The starting design is a 67-residue minibinder that lays its first and third helices against a PH domain-containing protein from Burkholderiales.

Target sequence: MGPPPFVFTATDGRVEGPAFSAAFQLLSTLIVGGCAAWMLQLWSSGALGSGRTTGVGWFLAGLALMGWTWIAILRSRTRIDAEGLHQRWIWDKHMAFDDLAYAKLIRVPGLDWLIAPRLYVRTLMGKFNVFYGATPALVQDFERLVRELREFRRM

Starting binder: QFHELLFLFFQPVIVDILVEIRNIFGPGSREILREFRDFFRRYFGDLFERVMPPDFDILLDDDDDDD

A model of the two together, with the target as the first chain:
């Protein structure tokens, strides 16, 4: 039998919520909406024909990238359950608790309301992952996870 | 300024990409990550310094052998 695995129990067995704060989702919506409104204003005024075709193409490509990212932000979910840490936004992320070697929670002082805390984890094999969590329940469980893992690995 | 708003908007994408770079190239990615840090510090200044140095500290820290 190898060393005992690390085990973590989420509050009420399962905690789930958006990865990004409501303020960040609103900010992202305003940024994307503002850029889209700018493009529409240029089109309706006829100004799009005055620039280089390449410049318009890059603006459209950038707007498409922003829109894709914006939808990912709005649809994002982070979950902590018995199986581990799960997150879906740009791509699916998954981390089992028995793989965890290291965890650290990053906060931005004074901007917690906008920039959600993020949890860095590192596996026993040396791979990193990052999990965002915007709800108080997610943050509380992230803090508990960091504390419990530190105590588990100290010995 | 508009470039600062774009930084905040894309900041989580940047973090995920940096993590993947570190995972793909391992410790060999440290020079690439330092170049990204210097680039972001140069162009985003004070906003970068408030938001992202801990991310780079974690990904660049090579004295973190498994204890």
């Amino acid at each position: 039998m190898g060393p005992p695995p690390f085990v973590f129990t989420a509050t009420d067995g399962r905690v789930e919520g958006p990865a990004f704060s409501a303020a960040f989702q609103l900010l992202s919506t305003l940024i994307v909406g503002g850029c889209a409104a700018w493009m529409l204003q240029l089109w309706s005024s006829g100004a799009l024909g005055s620039g280089r075709t390449t410049g318009v193409g890059w603006f459209l490509a950038g707007l498409a990238l922003m829109g894709w990212t914006w939808i990912a932000i709005l649809r994002s979910r982070t979950r902590i359950d018995a199986e581990g840490l799960h997150q879906r936004w740009i791509w699916d992320k998954h981390m089992a608790f028995d793989d965890l070697a290291y965890a650290k929670l990053i906060r931005v002082p004074g901007l917690d309301w906008l920039i959600a805390p993020r949890l860095y984890v590192r596996t026993l094999m040396g791979k990193f992952n990052v999990f965002y969590g915007a709800t108080p329940a997610l943050v509380q469980d992230f803090e508990r996870l960091v504390r419990e893992l530190r105590e588990f690995r100290r010995m | 300024q508009f470039h600062e708003l774009l930084f905040l908007f894309f900041q989580p994408v940047i973090v995920d990409i940096l993590v993947e770079i570190r995972n793909i190239f391992g410790p060999g990615s440290r020079e690439i990550l330092r170049e990204f840090r210097d680039f972001f510090r140069r162009y985003f200044g004070d906003l970068f310094e408030r938001v992202m140095p801990p991310d780079f500290d974690i990904l660049l820290d090579d004295d973190d052998d498994d204890d």

In the binder's first helix, Phe2, Leu5, Leu6, Phe9 and Phe10 meet a largely hydrophobic patch on the target's helices. Further along, Pro12, Val13 and Asp16 gather around target Trp89, and Asn23 reaches the backbone of a target strand. The third helix sets Asp55, Ile58 and Leu59 on the target's sheet, around Tyr120.

All structures and binding changes here are computed predictions, not measurements. Each round applies its substitutions to the running best, initially this design. Substituted residues are always the binder's, and any residue numbered above 67 is the target's.

Round 1. Asn23 hydrogen-bonds to target Lys127 and Phe128, Met52 grazes Arg118, and Asp66 has no lasting partner. Do N23Q, M52W and D66P strengthen binding to the target?

Prediction: No, binding gets weaker. Gln23 keeps the bond to the Phe128 backbone but loses the one to Lys127, and binder positions 23, 58 and 59 stop packing against Phe128. The longer amide may fit the strand less neatly, though the other substitutions could also matter.

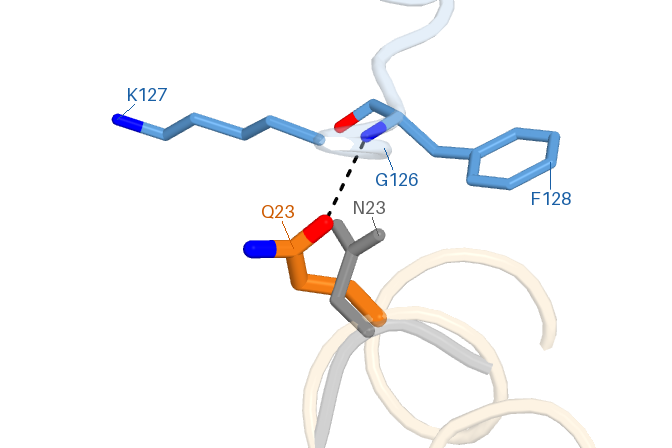
N23Q beside target Gly126, Lys127 and Phe128, with the old side chain gray, the new one orange and the target's residues blue. In every panel, a dashed line is a polar contact in that particular model; the description keeps to bonds found in a majority of the models.

Round 2. Leu8 and Gln11 brush the target near Ile115, while Ile58 rests on Lys104, Ile106, Tyr120 and Phe128. Is the L8H, Q11R, I58M variant a stronger binder than the running best?

Prediction: No, weaker. Arg11 lands close to target Arg118, where the two positive charges probably repel. His8 makes only light contact, and Met58 trades Ile106 for Tyr102.

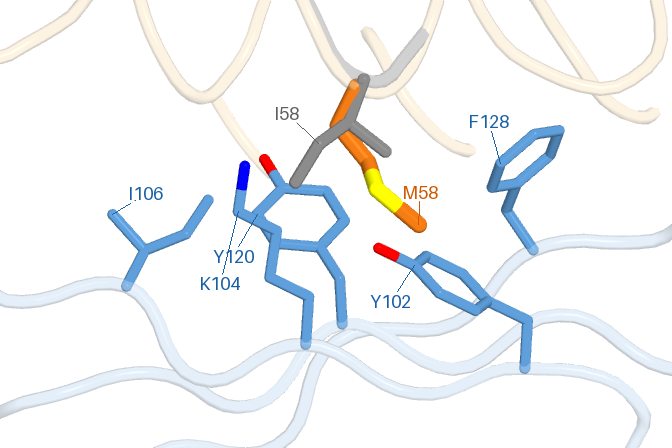
I58M among target Tyr102, Lys104, Ile106, Tyr120 and Phe128.

Round 3. Val51 touches target Ile115 and bonds to Arg118 through its backbone. Asp55 forms a salt bridge with Arg118 and a hydrogen bond with Tyr120. Do V51W and D55W weaken or strengthen binding?

Prediction: They weaken it. Trp51 finds Val108 and Leu111, and Trp55 lies against Ile106, Arg118 and Val130, but those polar links are gone. The added hydrophobic contact apparently cannot replace them.

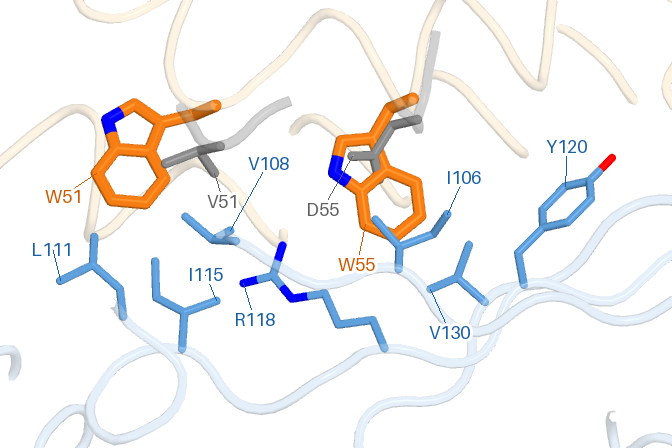
D55W and V51W near target Ile106, Leu111, Ile115, Arg118 and Tyr120.

Round 4. Arg22 leans on target Phe128, Leu59 on Phe128 and Tyr120, and Asp55 holds Arg118 and Tyr120. Are R22S, D55M and L59M neutral as far as binding goes?

Prediction: No, they are detrimental. Met55 still touches Tyr120 but makes neither the salt bridge nor the hydrogen bond. Ser22 scarcely reaches Phe128, and Met59 leaves Tyr120. Lost charge pairing and thinner packing may both contribute.

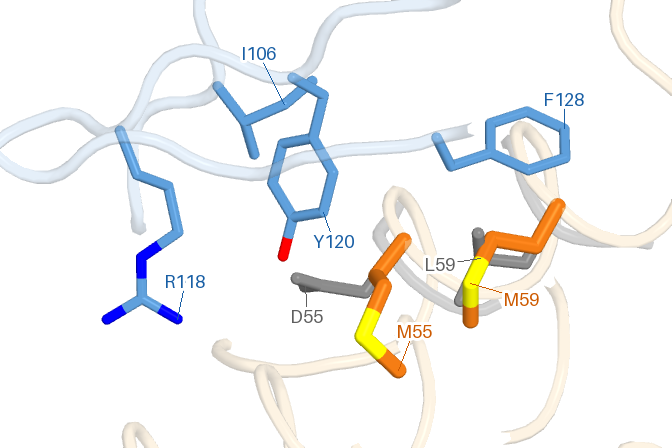
D55M and L59M with target Ile106, Arg118, Tyr120 and Phe128.

Round 5. Glu4 has no regular contact, and Arg22 lies on target Phe128. Asp16 pairs with Lys93, touches Trp91 and hydrogen-bonds to Trp89 and Tyr132. In terms of binding, is the E4F, D16E, R22H variant an improvement or a regression?

Prediction: An improvement, and all three substitutions carry forward. The longer Glu16 keeps its links to Lys93 and both tryptophans, adds Ile90 and drops Tyr132. His22 stays on Phe128, while Phe4 finds no partner. These contacts do not single out a cause.

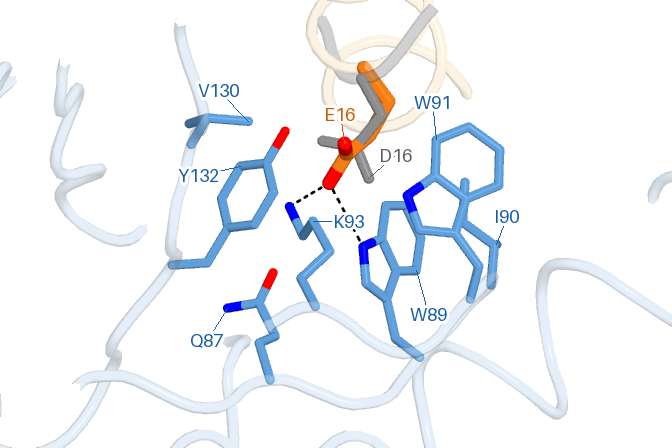
D16E beside target Trp89, Ile90, Trp91, Lys93 and Tyr132.

Round 6. Pro54 sits against target Ile106, and Asp66, in the binder's acidic tail, holds on to nothing. What's the verdict on P54E with D66H?

Prediction: Favourable: binding improves, and both join the running best. Glu54 keeps the Ile106 contact, and His66 just reaches Arg122. With so little new contact the reason is uncertain, though replacing a proline might let the third helix settle better.

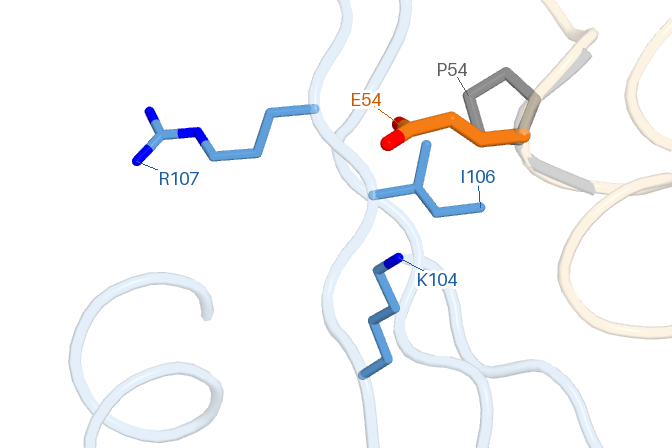
P54E next to target Lys104, Ile106 and Arg107.

Round 7. Arg50 touches target Leu111 and hydrogen-bonds to the Pro109 backbone, while Asp55 engages Arg118 and Tyr120. Do R50E and D55E strengthen binding?

Prediction: No, it weakens. Glu55 preserves the aspartate's interactions, but Glu50 only skims the target's loop, and binder Val19 and Leu59 lose Tyr120. Glutamate cannot donate the hydrogen bond that arginine did, and the longer acid at 55 may disturb its neighbours.

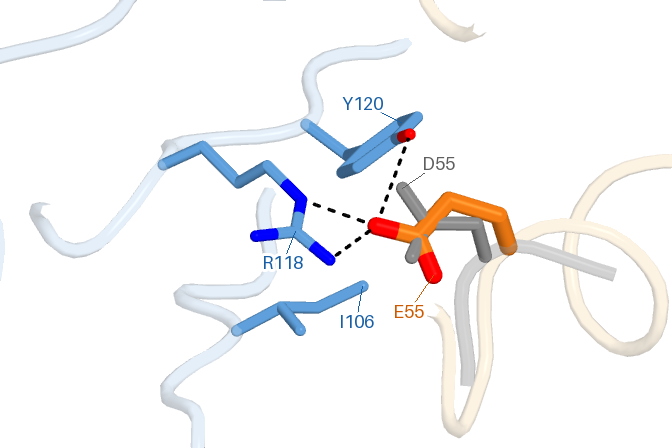
D55E with target Ile106, Arg118 and Tyr120.

Round 8. Val15 meets target Val130, Arg50 holds the Pro109 loop, and Ile58 spans Lys104, Ile106, Tyr120 and Phe128. Is the V15W, R50K, I58Y variant a stronger binder than the running best?

Prediction: No, much weaker. Trp15 gains a hydrogen bond to Tyr120, but binder Val19 loses that tyrosine, Lys50 all but leaves the loop, and Tyr58 gives up Ile106. Two large rings may be more than the space over the sheet allows.

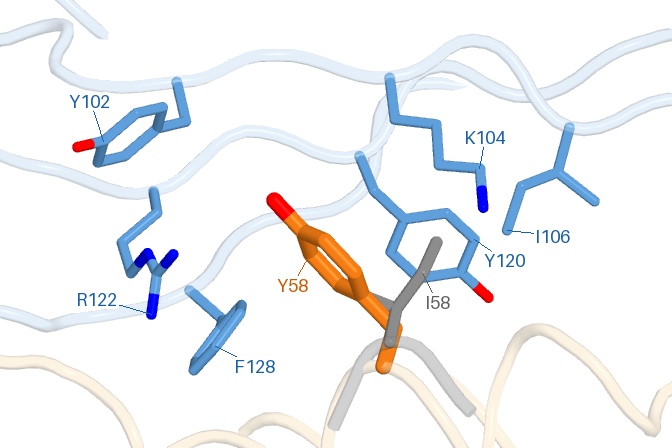
I58Y among target Lys104, Ile106, Tyr120 and Phe128.

Round 9. Val13 lies against target Trp89, and Glu54 against Ile106. Do V13L and E54W weaken or strengthen binding?

Prediction: Neither; it stays about steady, and the running best is retained. Leu13 shifts from Trp89 to Ile90, while Trp54 spreads over Ile106, Val108 and Pro109. Either the extra coverage adds little or the two substitutions offset each other.

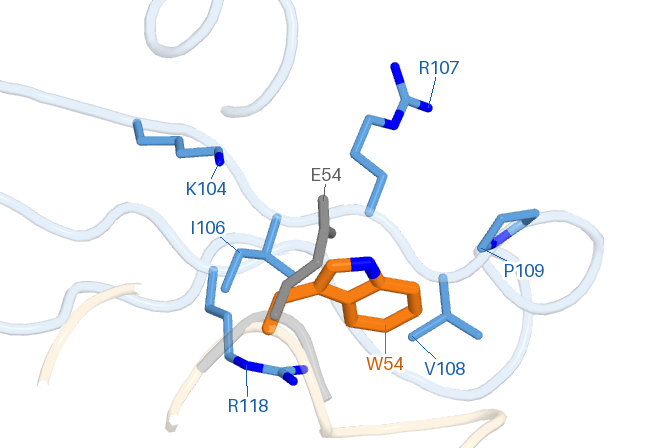
E54W near target Ile106, Val108 and Pro109.

Round 10. Val15 touches target Val130, and Glu16 engages Trp89, Ile90, Trp91 and Lys93. Is V15A with E16D a neutral change for binding?

Prediction: No, it is beneficial, and both carry forward. Ala15 only brushes Tyr120 and Tyr132, and the restored Asp16 keeps the Trp89 hydrogen bond and Lys93 salt bridge. Binder Phe9 gains target Ile31 and Ile73, and Phe10 gains Thr69, although binder Pro12 loses its bond to Tyr132. Shorter side chains may let the first helix seat better. The reversal also cautions against crediting Glu16 for round 5.

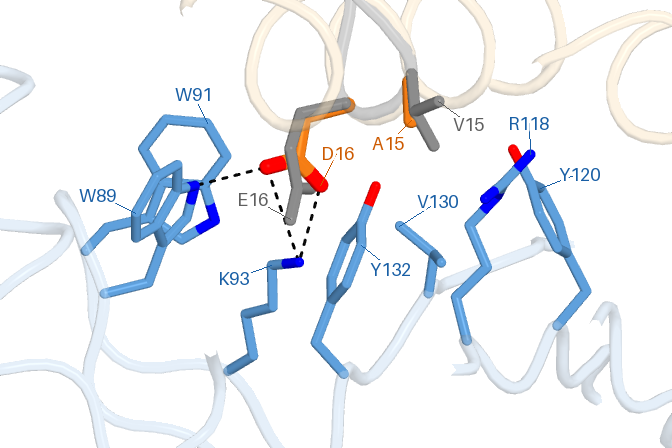
E16D and V15A with target Trp89, Trp91, Lys93, Val130 and Tyr132.

Round 11. Ile58 still rests on target Lys104, Ile106, Tyr120 and Phe128, and Asp62 has no consistent partner. For binding, is I58L with D62P an improvement or a regression?

Prediction: Neither; it performs about on par and is not kept. Leu58 exchanges Lys104 and Ile106 for Tyr102. Pro62 meets Arg122 and Phe128, and binder Asp63 forms a salt bridge with Arg122. Gains in the tail may balance losses at 58, or both may be minor.

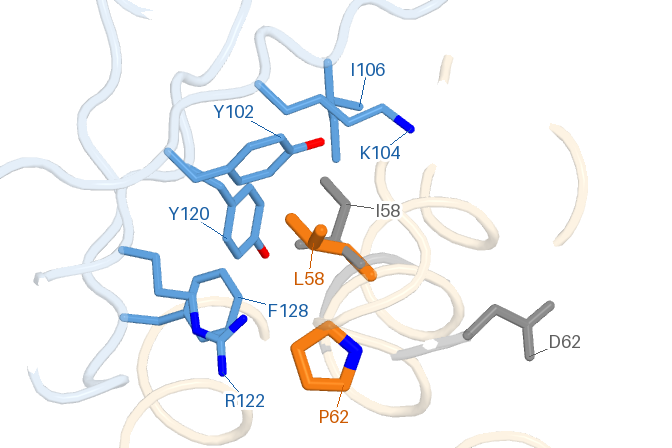
I58L and D62P near target Tyr102, Tyr120, Arg122 and Phe128.

Round 12. Asp55 bonds to target Arg118 and Tyr120, while Asp62 is unattached. What's the verdict on D55P with D62P?

Prediction: Unfavourable, with far weaker binding. Pro55 touches Tyr120 but loses both polar links, and Pro62 finds no partner this time. Since D62P is tolerated in round 11, suspicion falls on Pro55, which removes a charge and may distort the helix.

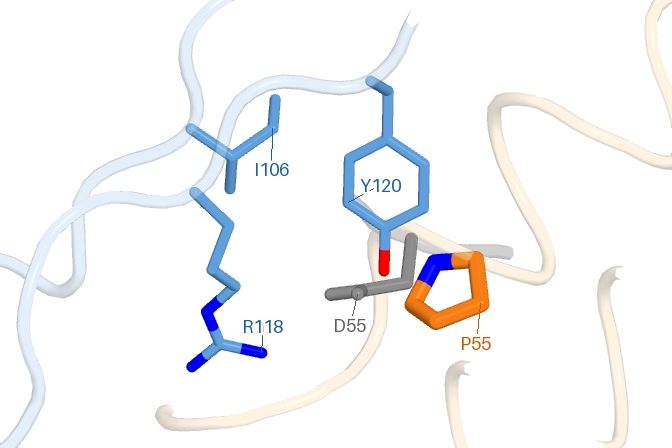
D55P beside target Ile106, Arg118 and Tyr120.

Round 13. Asp55 pairs with target Arg118 and shares Tyr120 with Ile58, which also covers Lys104, Ile106 and Phe128. Do D55P and I58L strengthen binding?

Prediction: No, binding gets much weaker. Pro55 and Leu58 each retain only Tyr120. A second large drop with a different companion substitution reinforces the inference that proline is a poor fit at 55.

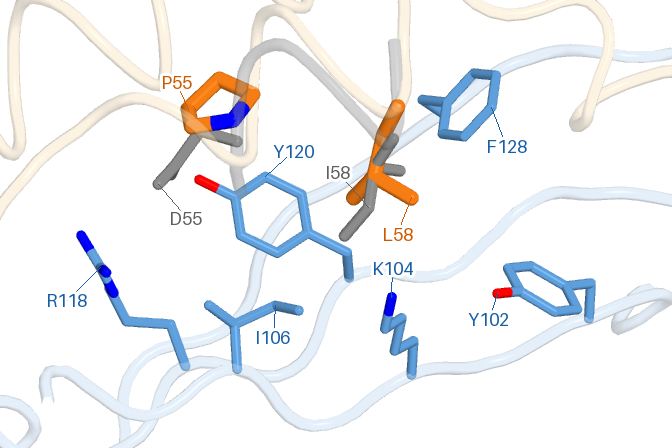
I58L and D55P with target Lys104, Ile106, Arg118, Tyr120 and Phe128.

Round 14. Met52 makes glancing contact with target Arg118, and Asp62 makes none that lasts. Is the M52L, D62P variant a stronger binder than the running best?

Prediction: No, weaker. Leu52 grazes Arg118 as before, Pro62 touches Phe128 and bonds to Arg122 through its backbone, and binder Asp63 pairs with Arg122. The contacts do not explain the decline. Met52 may matter to the binder's own packing.

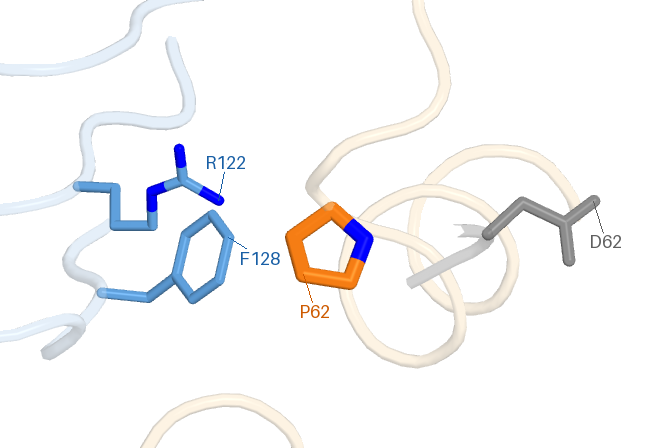
D62P near target Arg122 and Phe128, with the old binder laid onto the new pose.

Round 15. Gln11 now hydrogen-bonds to target Tyr132, His22 lies on Phe128, and Val51 meets Ile115 and Arg118. Do Q11H, H22R and V51F weaken or strengthen binding?

Prediction: They weaken it. His11 swaps the hydrogen bond for contact with target Phe24 and Ile115. Phe51 moves from Ile115 to Val108 and Leu111 while keeping its backbone bond, and Arg22 stays on Phe128. The lost Tyr132 bond and the bulk at 51 are both plausible costs.

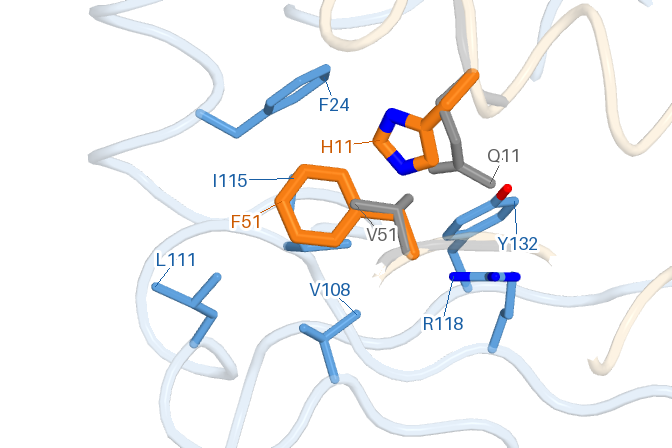
V51F and Q11H among target Phe24, Val108, Leu111, Ile115 and Tyr132.

Round 16. Met52 skims target Arg118, Ile58 occupies its site beside Lys104 and Ile106, and His66 has no stable contact. Are M52L, I58L and H66D neutral for binding?

Prediction: No, they are strongly detrimental. Leu58 again trades Lys104 and Ile106 for Tyr102, and binder Gln11 loses its Tyr132 bond, while contacts at 52 and 66 are unchanged. That hardly accounts for so large a drop, though M52L also features in the round 14 decline.

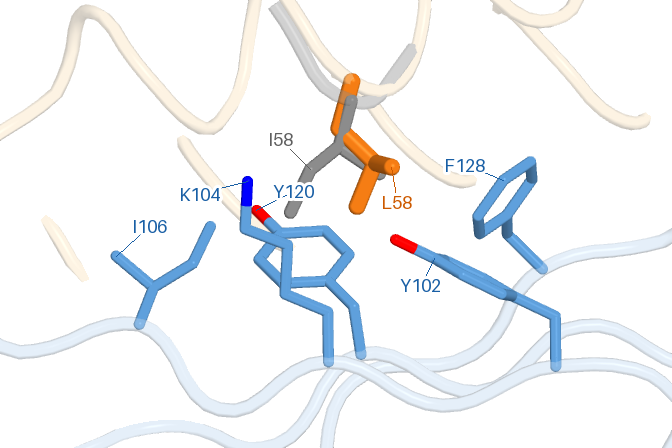
I58L with target Tyr102, Lys104, Ile106, Tyr120 and Phe128.

Round 17. Phe10 lies on the target's Leu65, Met66 and Thr69, Asn23 bonds to Lys127 and Phe128, and Ile58 sits on the sheet beside Ile106. In terms of binding, is the F10I, N23I, I58Y variant an improvement or a regression?

Prediction: A large regression. Ile10 loses its hold, Ile23 makes neither hydrogen bond, and binder Leu5 and Leu6 part from the target's helices. Tyr58 bonds to the backbones of Tyr102 and Arg122, but this seemingly cannot offset loosening both ends of the first helix.

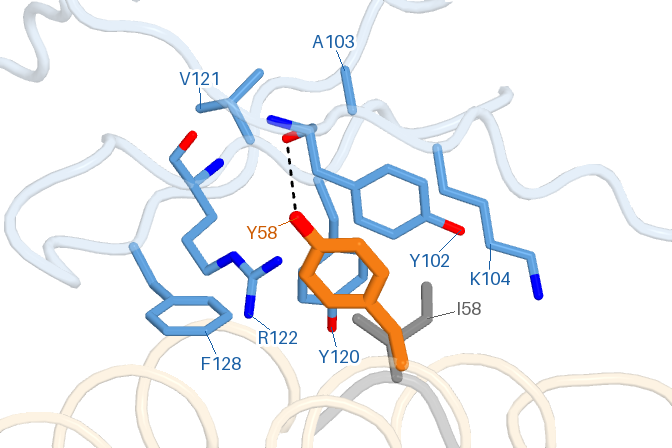
I58Y near target Tyr102, Lys104, Tyr120, Arg122 and Phe128.

Round 18. Phe2 rests on target Cys35, and Glu54 on Ile106. What's the verdict on F2R with E54N?

Prediction: Unfavourable, with much weaker binding. Arg2 has no lasting contact, and Asn54 only grazes Lys104 and Ile106. A charged side chain probably suits the hydrophobic patch poorly, and losing an acid near the target's basic residues may add to the cost.

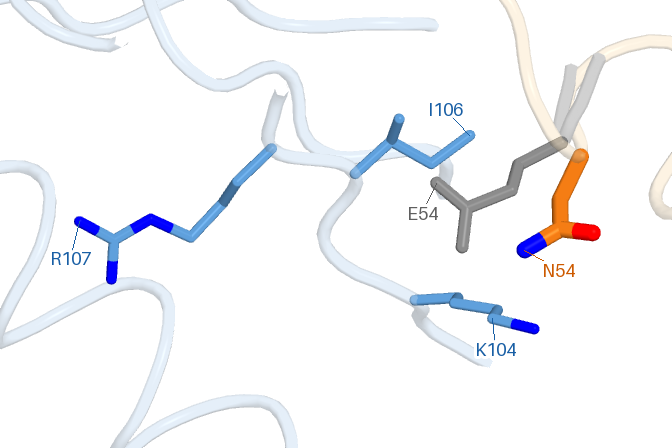
E54N beside target Lys104, Ile106 and Arg107.

Round 19. Leu5 touches target Ile31, Phe9 nestles among the target's Ser28, Ile31, Val32, Met66, Thr69, Trp70 and Ile73, and Ile58 lies by Ile106. Do L5P, F9P and I58V strengthen binding?

Prediction: No, it becomes far weaker. Pro5 keeps its contact, but Pro9 retains only target Ser28 and Ile31, Val58 loses Ile106, and binder Phe2 leaves target Cys35. Removing the buried ring and putting two prolines in a helix probably both hurt.

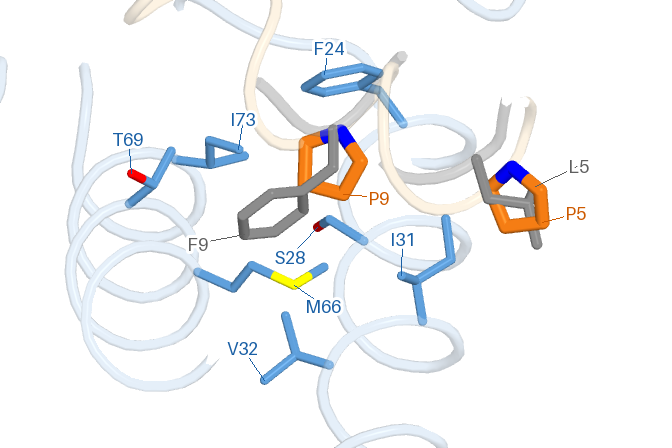
F9P and L5P among target Ser28, Ile31, Val32, Met66, Thr69 and Ile73.

The overall best is the round 10 design, predicted to bind far better than the start, with a confidently modelled interface. It carries E4F, V15A, R22H, P54E and D66H, with position 16 back at aspartate.

Final binder: QFHFLLFLFFQPVIADILVEIHNIFGPGSREILREFRDFFRRYFGDLFERVMPEDFDILLDDDDDHD

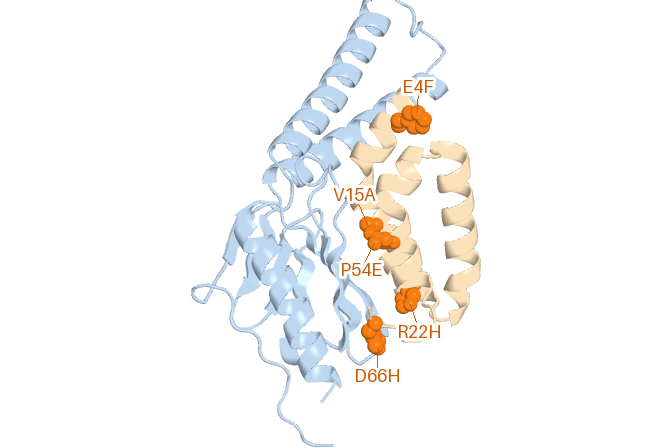
The whole final complex, with the target pale blue, the binder pale orange and the side chains that differ from the start as orange spheres.

What does this target want from a binder? The predictions favour an unbroken first helix with a hydrophobic face, in which Phe2, Phe9 and Phe10, supported by Leu5 and Leu6, cover the target's helices. Binder Pro12, never varied, sits in an aromatic cluster. Beyond it, they favour a small residue at 15 together with aspartate at 16, though either acid reaches target Trp89 and Lys93. The amides of Gln11 and Asn23 supply hydrogen bonds, while Val19 and His22 cover target Phe128.

On the third helix, the predictions favour Asp55 for target Arg118 and Tyr120, as every variant replacing it fares worse. Around it they favour Arg50, Glu54, Met52 and moderately sized aliphatic side chains at 51, 58 and 59.

They weigh against proline at 5, 9 or 55, positive charge at 2 or 11, and large rings at 15, 51, 55 or 58, and extra tail contacts from Pro62 bring no predicted gain. Because every round combines substitutions, each of these single-position preferences remains an inference.